# Tuning a helical minibinder against an HTH crp-type protein

The starting design was a 69-residue, three-helix minibinder, modelled against an HTH crp-type domain-containing protein from Betaproteobacteria.

Target sequence: MTDKLRTALVAMEEMALLPAPQRVARRLALMAEGYGQWTDAGRSRRVIALSQEELSLMLALSRQTINQILKDLQARGLLQVHRGEIEVCDLPALRAAGG

Starting binder sequence: SKEIIKELKKLIKKMKKNLKKLKKIGSPMAETVLKGNLAEALIMFAKANGDDEKSYEEAEKLYREVIEQ

Here is the predicted structure of the unmutated complex.
């Protein structure tokens, strides 16, 4: 068993039982670090090419639940939802919202 | 703990169903994330269910698939 699997085991006991908003915030923060894009102006933007349907399927949450959580996170200034993508505006705050 | 095992079993079934849907959509990034989540759920299930070796092996296979993509 790899070190990744063992580290994931400790985190997963909490992640599987976390409230849906925390699970969404945590996943988006992880993706922003791994799959984010940089703008032409440098390293100021983190954009995830992800639809709400994809997010719904990967987290096993309804589209309605995903939409409500994204609206809340956007209202708090942590991210912005665009067509087919999510822009992370404050990665440290988003990570904190994921616990 | 019996209730947690039951809920993990339901979650694993749903994740497997969703993986088939993501493969139909053709979304490799979302498939990769879901494979990781499914592997995590399988490890939790194995731990709660007497260190079930088959579930651990299935999780390792999924992580190997993620690395190869």
């Amino acid at each position: 068993m790899t070190d990744k699997l063992r580290t994931a085991l400790v985190a997963m006991e909490e992640m599987a039982l976390l409230p849906a908003p925390q699970r969404v915030a945590r996943r988006l923060a992880l993706m922003a670090e791994g799959y984010g894009q940089w703008t032409d102006a440098g390293r100021s933007r983190r954009v995830i090419a992800l639809s709400q349907e994809e997010l719904s399927l990967m987290l096993a949450l309804s589209r309605q639940t995903i939409n409500q959580i994204l609206k809340d996170l956007q209202a708090r200034g942590l991210l912005q939802v665009h067509r087919g993508e999510i822009e992370v505006c404050d990665l440290p705050a988003l990570r904190a919202a994921g616990g | 703990s019996k209730e947690i095992i039951k809920e993990l079993k339901k979650l694993i079934k749903k994740m497997k169903k969703n993986l088939k849907k993501l493969k139909k959509i053709g979304s490799p990034m979302a498939e990769t994330v879901l494979k990781g989540n499914l592997a995590e759920a399988l490890i939790m299930f194995a731990k709660a269910n007497g260190d079930d070796e088959k579930s651990y092996e299935e999780a390792e296979k999924l992580y190997r698939e993620v690395i190869e993509q």

The binder sat on the target through its first two helices and the loop between them. From helix 1, K14, N18, K21 and L22 lay along target E54, L57 and A60, with N18 hydrogen-bonded to the L57 backbone. In the loop, S27 hydrogen-bonded to target E54. Along helix 2, M29, A30, V33 and L34 covered target R27, M31, Y35, E54 and M58. Binder N37 hydrogen-bonded to target R27 and the M58 backbone, while binder E40 and M44 reached target M12.

All structures and binding effects described here were computed, and none was measured. Each mutant was built on the best design so far, called the reference, and compared with it.

## 1. I43->N

The binder carrying I43->N was predicted to match the reference in binding the target. Neither side chain made a lasting target contact from this helix 2 position, which probably explains why a polar amide could replace a hydrophobic group. I43 stayed.

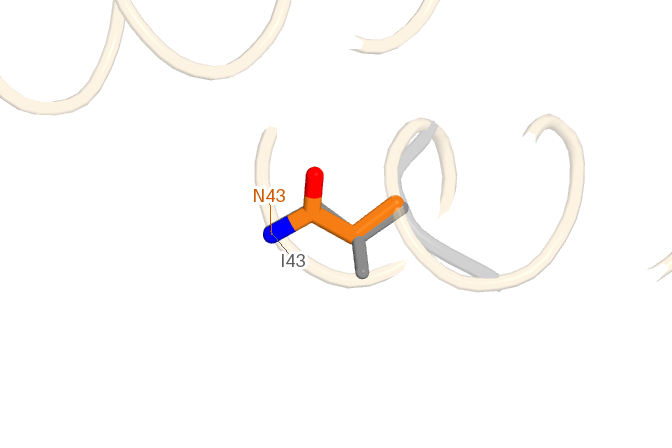
I43->N, with the old side chain gray and the new one orange; target residues are blue in these close-ups, though none is near enough to appear here. The close-ups each come from a single predicted structure, whose polar contacts are dashed; the text goes by what most predictions agree on, which may be fewer bonds.

## 2. Y56->K

With Y56->K, the binder was expected to hold the target about as well as the reference did. This helix 3 position had no persistent contact as either tyrosine or lysine. The pose shifted and binder L11 met target M15, but without a net gain, so Y56 remained.

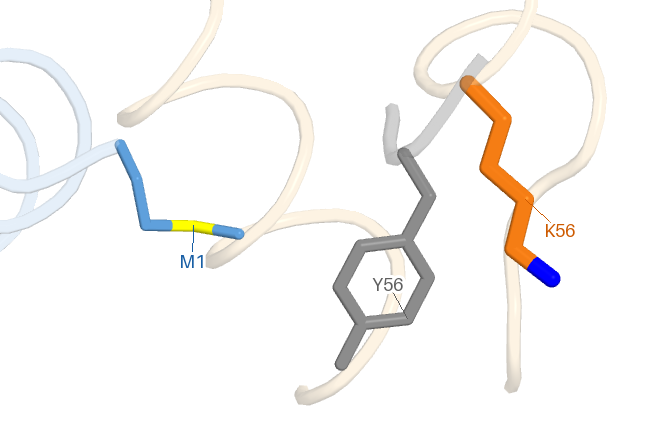
Binder Y56->K, with target M1.

## 3. S27->L

The S27->L mutant was predicted to bind far worse, and no reliable pose emerged for it. The loop serine had nestled against target E54 and hydrogen-bonded to it. A leucine side chain cannot make that bond, and it may have been too bulky and greasy beside a carboxylate. The serine was retained.

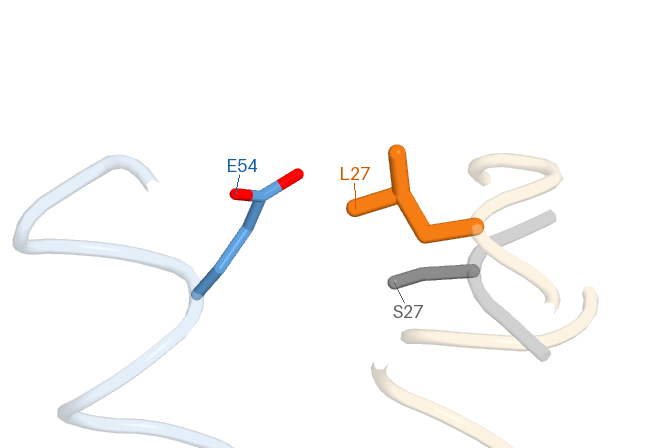
Binder S27->L, with target E54.

## 4. L22->Y, E40->Y and I43->Y

The computed verdict on L22->Y, E40->Y and I43->Y together was strongly detrimental. Binder L22 had rested on target E54 and L57, and E40 on target M12, while I43 had no regular partner. The new rings may have crowded the interface, but the mutant could not be placed with confidence and no single tyrosine could be blamed. All were discarded.

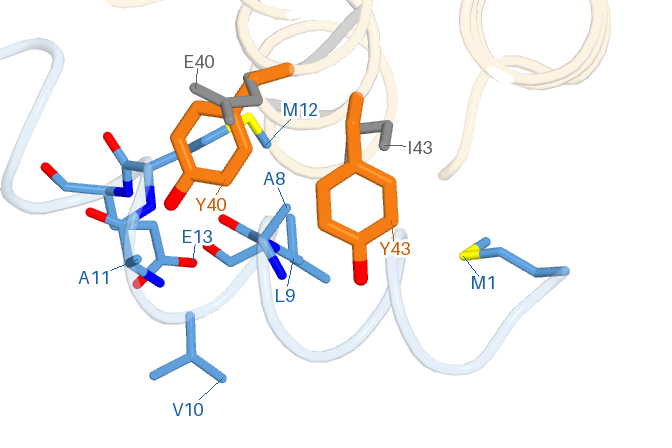
Binder E40->Y and I43->Y laid onto the earlier pose, with target M1 and A8 through E13.

## 5. I25->M and E40->Q

Relative to the reference, I25->M with E40->Q strengthened the predicted association. At the end of helix 1, I25 had only grazed target E53 and L57, whereas the longer, flexible methionine settled against E53. Q40 kept the glutamate's contact with target M12 while shedding a negative charge, which may have suited a stretch containing target E13 and E14. Either substitution could have been responsible, and both entered the reference.

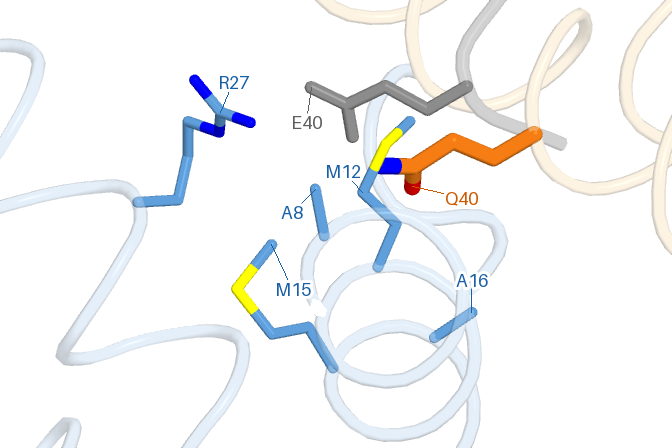
Binder E40->Q, with target A8, M12, M15, A16 and R27.

## 6. A30->I and N37->F

Taken together, A30->I and N37->F were a predicted setback. On helix 2, I30 extended the alanine's contact with target E54 to L50 and M58. F37 traded a hydrogen bond to the target M58 backbone for packing against M15, M58 and L59. Binder L34, however, lost its hold on M58, so the added bulk may have displaced existing packing. Neither substitution was kept.

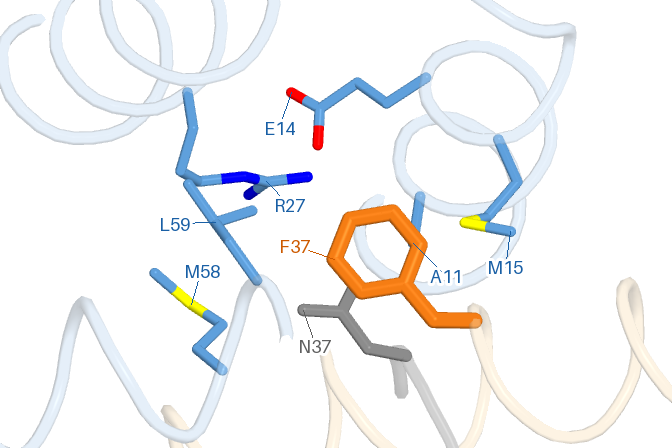
Binder N37->F, with target A11, E14, M15, R27, M58 and L59.

## 7. K47->R

The binder carrying K47->R performed on a par with the reference in the binding prediction. Lysine and arginine each formed a salt bridge from helix 2 to target E13, so the exchange preserved both charge and partner. The reference kept K47.

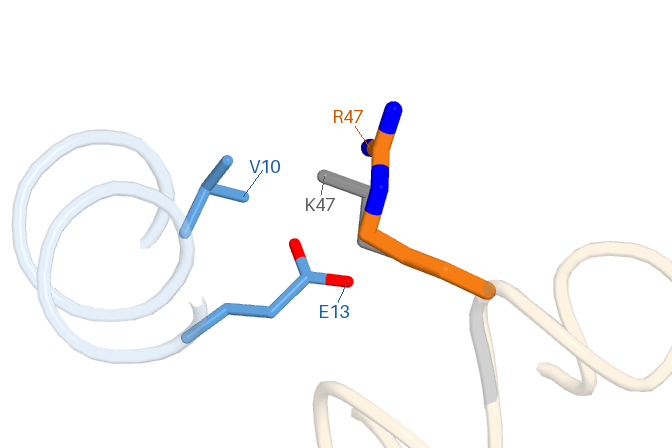
Binder K47->R, with target V10 and E13.

## 8. N37->L

The binder bearing N37->L was predicted to grip the target better than the reference. It gave up the asparagine's hydrogen bond to the target M58 backbone and instead leaned on target R27. Arginine has an aliphatic stem, and with target M58 and L59 nearby, the site plausibly preferred a medium-sized nonpolar group. L37 was carried forward.

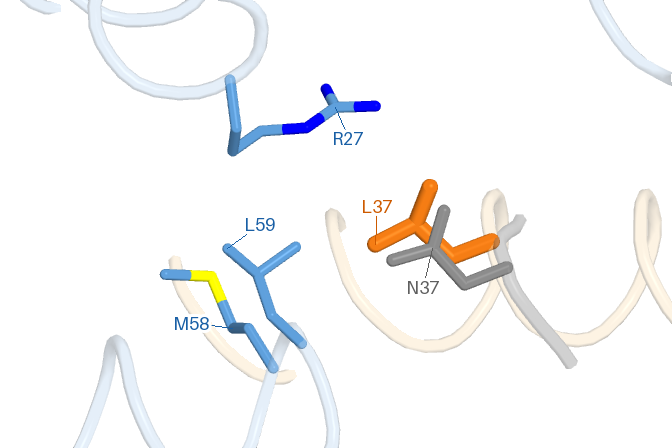
Binder N37->L, with target R27, M58 and L59.

## 9. V33->I, M44->E and K47->R

The mutant combining V33->I, M44->E and K47->R was predicted to bind better. I33 kept the valine's contacts with target R27 and M58 and added M31. M44 had lain against target E13, A16 and L17; E44 lay along E14, M15 and A16 and hydrogen-bonded to the backbone of the last two. A carboxylate is well suited to the exposed amides of such a loop. R47 rested on target V10 and bonded to its backbone, where the lysine had only brushed E13.

On helix 1, binder E7 and L8 also gained target L17, and L11 gained A16. The credit could not be divided, although K47->R alone had been neutral earlier. This mutant became the reference.

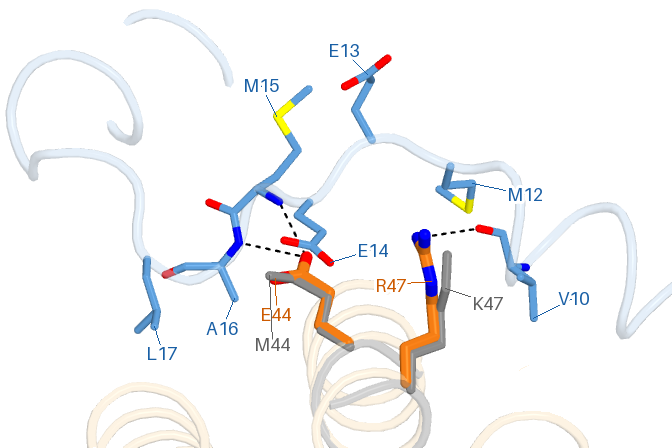
Binder M44->E and K47->R, with target V10 and M12 through L17.

## 10. L37->R

For L37->R, the modelled effect on binding was severely detrimental. In this reference the leucine made only glancing contact with target R27, M58 and L59. The arginine hydrogen-bonded to the M58 backbone but brought a positive charge close to target R27, a likely source of repulsion. The pose moved, and although binder M29 gained target L50, helix 1 lost A16 and L17. The leucine stayed.

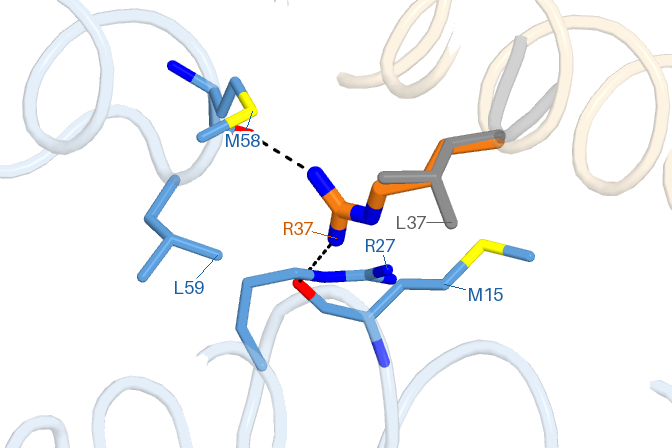
Binder L37->R, with target M15, R27, M58 and L59.

## 11. N18->W and A30->L

Compared with the reference, N18->W with A30->L greatly weakened the predicted association and left no trustworthy pose. Binder N18 had bonded to the backbone of target L57, and A30 had fitted against target E54 and M58. Both replacements were larger, so crowding was a reasonable guess, though their effects were not separable. The pair was dropped.

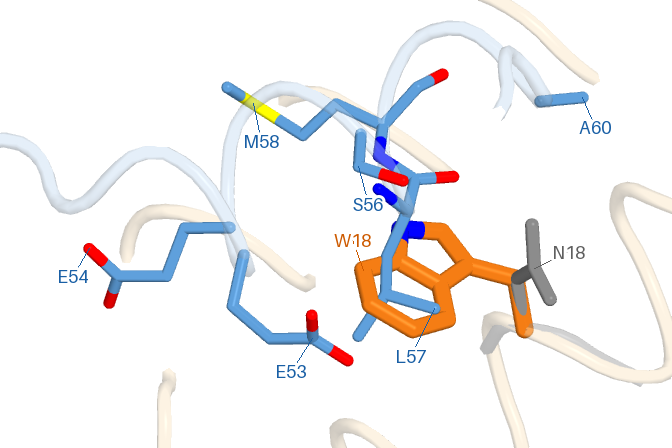
Binder N18->W laid onto the earlier pose, with target E53, E54, S56, L57, M58 and A60.

## 12. N18->Q, L37->D and I67->L

In sum, N18->Q, L37->D and I67->L amounted to a major computed setback. Q18 preserved the bond to the target L57 backbone and added contact with A60. D37 formed a salt bridge with target R27, and position 67 on helix 3 stayed clear of the interface. Yet the binder shifted, and helix 1 let go of target A16 and L17. The attractive charge pair evidently did not compensate, and none of these substitutions survived.

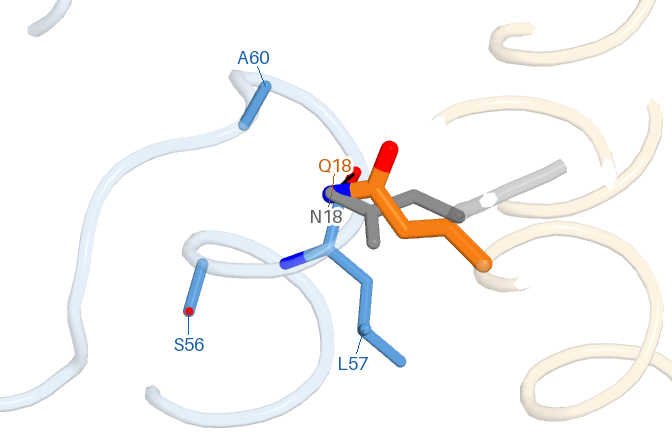
Binder N18->Q, with target S56, L57 and A60.

## 13. S27->N and E57->M

The binder carrying S27->N and E57->M was predicted to underperform the reference. N27 kept the hydrogen bond to target E54 and added one to the A49 backbone, while position 57 on helix 3 had no stable contact either way. The pose changed: binder M25 gained target E54 and M29 gained I48 and L50, but helix 1 lost A16 and L17. The larger loop residue may have caused this, though it was not tested alone. The reference stood.

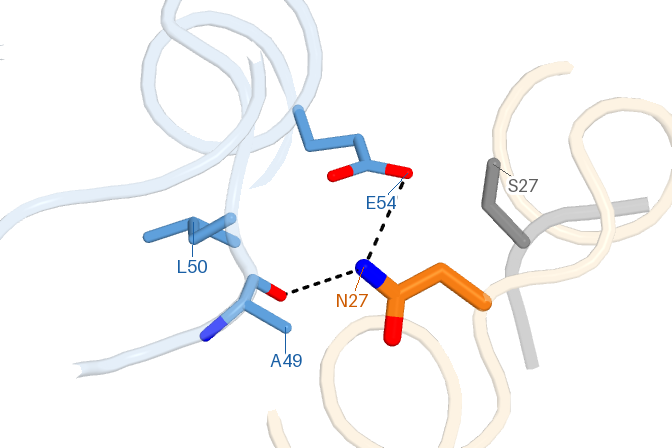
Binder S27->N, with target A49, L50 and E54.

## 14. Q40->Y

The binder bearing Q40->Y was expected to hold the target less well than the reference. By now the glutamine hydrogen-bonded to the target E13 backbone and rested on M15. Tyrosine covered target M12 and M15 but lacked that bond, and in the altered pose binder L8, L11 and I43 lost target L17, A16 and L9, respectively. A slender amide seemed to fit this loop better than a ring, and Q40 stayed.

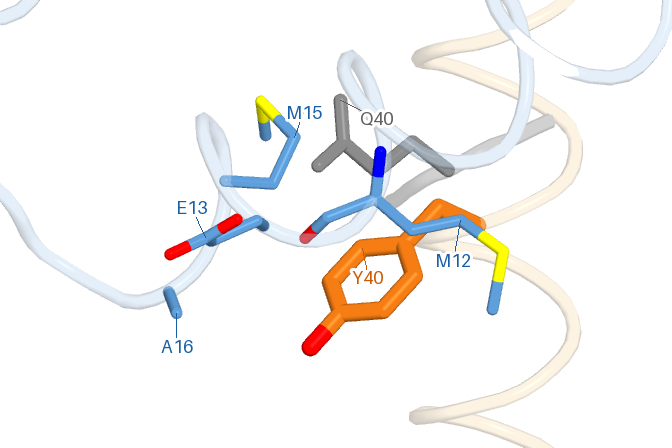
Binder Q40->Y, with target M12, E13, M15 and A16.

## 15. N18->Q, E44->A and E60->D

The mutant with N18->Q, E44->A and E60->D was expected to bind much worse. Q18 touched target L57 and A60, this time without the backbone bond. A44 lost all the glutamate's contacts with target E14 through A16, and on helix 3 the shorter D60 no longer reached target M1 and L5. As the pose shifted, binder A30 left target M58 and Y63 left L9. Any of these losses could have mattered, and the mutant was set aside.

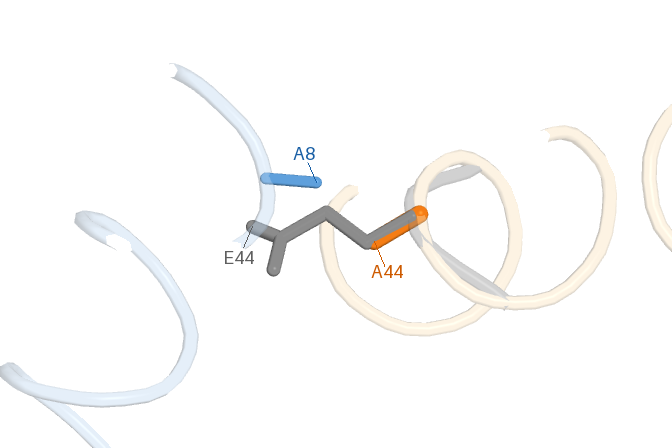
Binder E44->A, with target A8.

## 16. L37->K, I43->Y and E60->D

The prediction for L37->K, I43->Y and E60->D was heavily detrimental. K37 scarcely reached target M58 and again put a positive charge at the position facing target R27. I43 had by now come to rest on target L9 and V10, contacts that tyrosine failed to keep, and D60 again missed target M1 and L5. The binder moved, with helix 1 leaving target A16 and L17. The cause could not be narrowed further, and nothing was adopted.

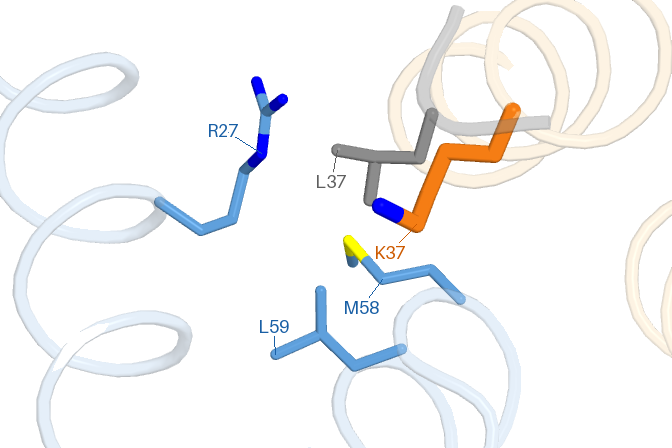
Binder L37->K, with target R27, M58 and L59.

## 17. I33->S and R47->K

Relative to the reference, I33->S with R47->K left the predicted association essentially unchanged. Serine lost target M31 but kept M58 and turned its contact with R27 into a hydrogen bond. K47 engaged target V10 as the arginine had. Binder M29, L37 and Q40 picked up target A49, R27 and M12, respectively, perhaps offsetting the smaller side chain. I33 and R47 remained.

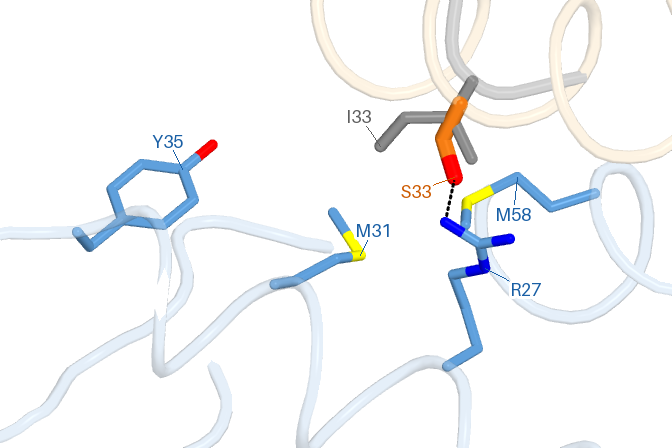
Binder I33->S, with target R27, M31, Y35 and M58.

## 18. Q40->M

Overall, Q40->M was a step back in predicted binding. Methionine touched target M12 in place of M15 and could not reproduce the glutamine's bond to the E13 backbone. Binder E44 also lost packing with target A16, and Y63 with L9. Since the two side chains are similar in length, the amide itself seemed to matter, and it was retained.

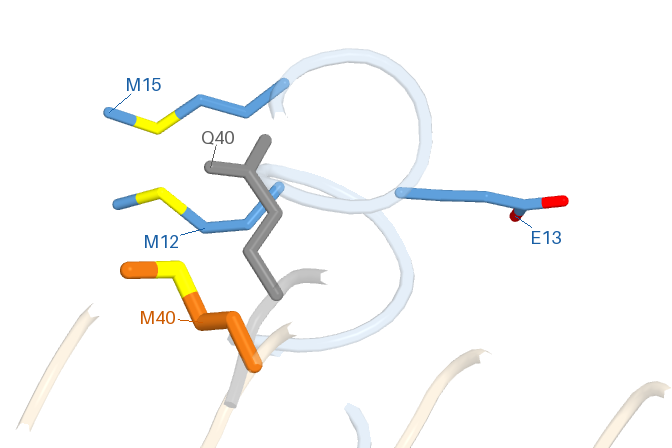
Binder Q40->M, with target M12, E13 and M15.

## 19. R47->T

The binder carrying R47->T was computed to bind about as well as the reference. Threonine lost the arginine's packing and backbone bond at target V10. Binder I43 and Y63 also left target L9, and E44 lost packing with A16. The contacts did not explain why this cost so little. R47 stayed in place.

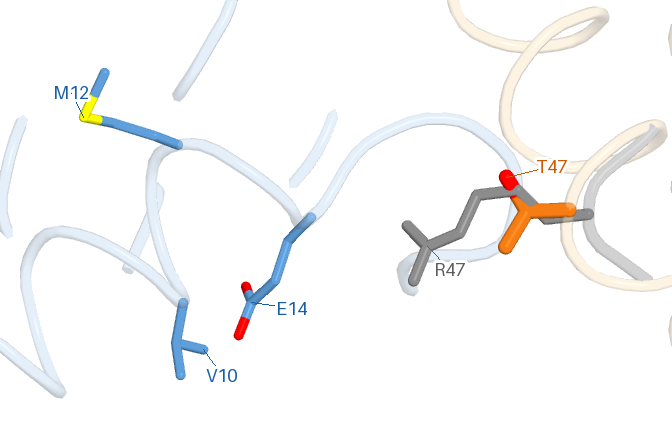
Binder R47->T, with target V10, M12 and E14.

## What the target wants from a binder

The best design was mutant 9, carrying I25->M, V33->I, N37->L, E40->Q, M44->E and K47->R. It was predicted to bind far better than the start, with a confidently modelled interface.

Final binder sequence: SKEIIKELKKLIKKMKKNLKKLKKMGSPMAETILKGLLAQALIEFARANGDDEKSYEEAEKLYREVIEQ

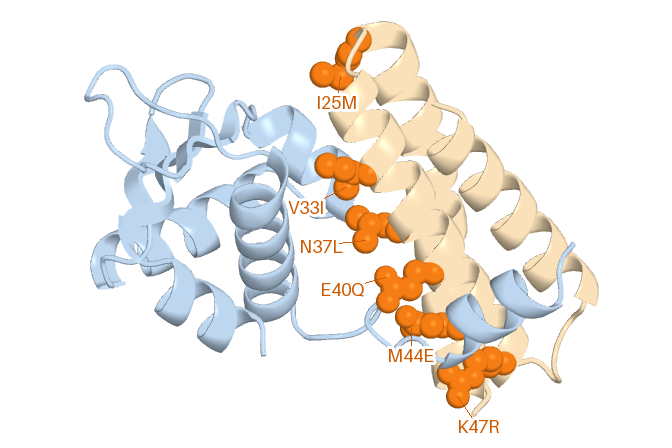
The final complex, with the target pale blue, the binder pale orange and the side chains that differ from the start as orange spheres.

Around target E54, L57 and M58, the predictions favored a close, largely nonpolar fit from binder L22, M25, A30 and L34, flanked by hydrogen bonds from N18 and S27. Every mutant that enlarged position 18, 22, 27 or 30 fared worse, although only S27->L was tested alone. At binder position 37, facing target R27, leucine was preferred, and mutants with either charge there did much worse.

At the target loop from M12 to L17, the predictions favored polar side chains that bond to the backbone: glutamine at binder position 40 and, with less direct evidence, glutamate at 44. Binder E7, L8 and L11 lay against the same loop, and their contacts were lost in many of the mutants predicted to be weaker. Binder I43, E60 and Y63 covered the target's N-terminal end, where binder E53 paired with target R6. Position 47 was permissive, and position 33 appeared to tolerate serine.

The predictions argued against extra bulk near target E54 and L57, charge at binder position 37, and tyrosine or methionine at 40. They favored keeping both ends of the interface seated over adding a local contact that came with a shift of the whole binder.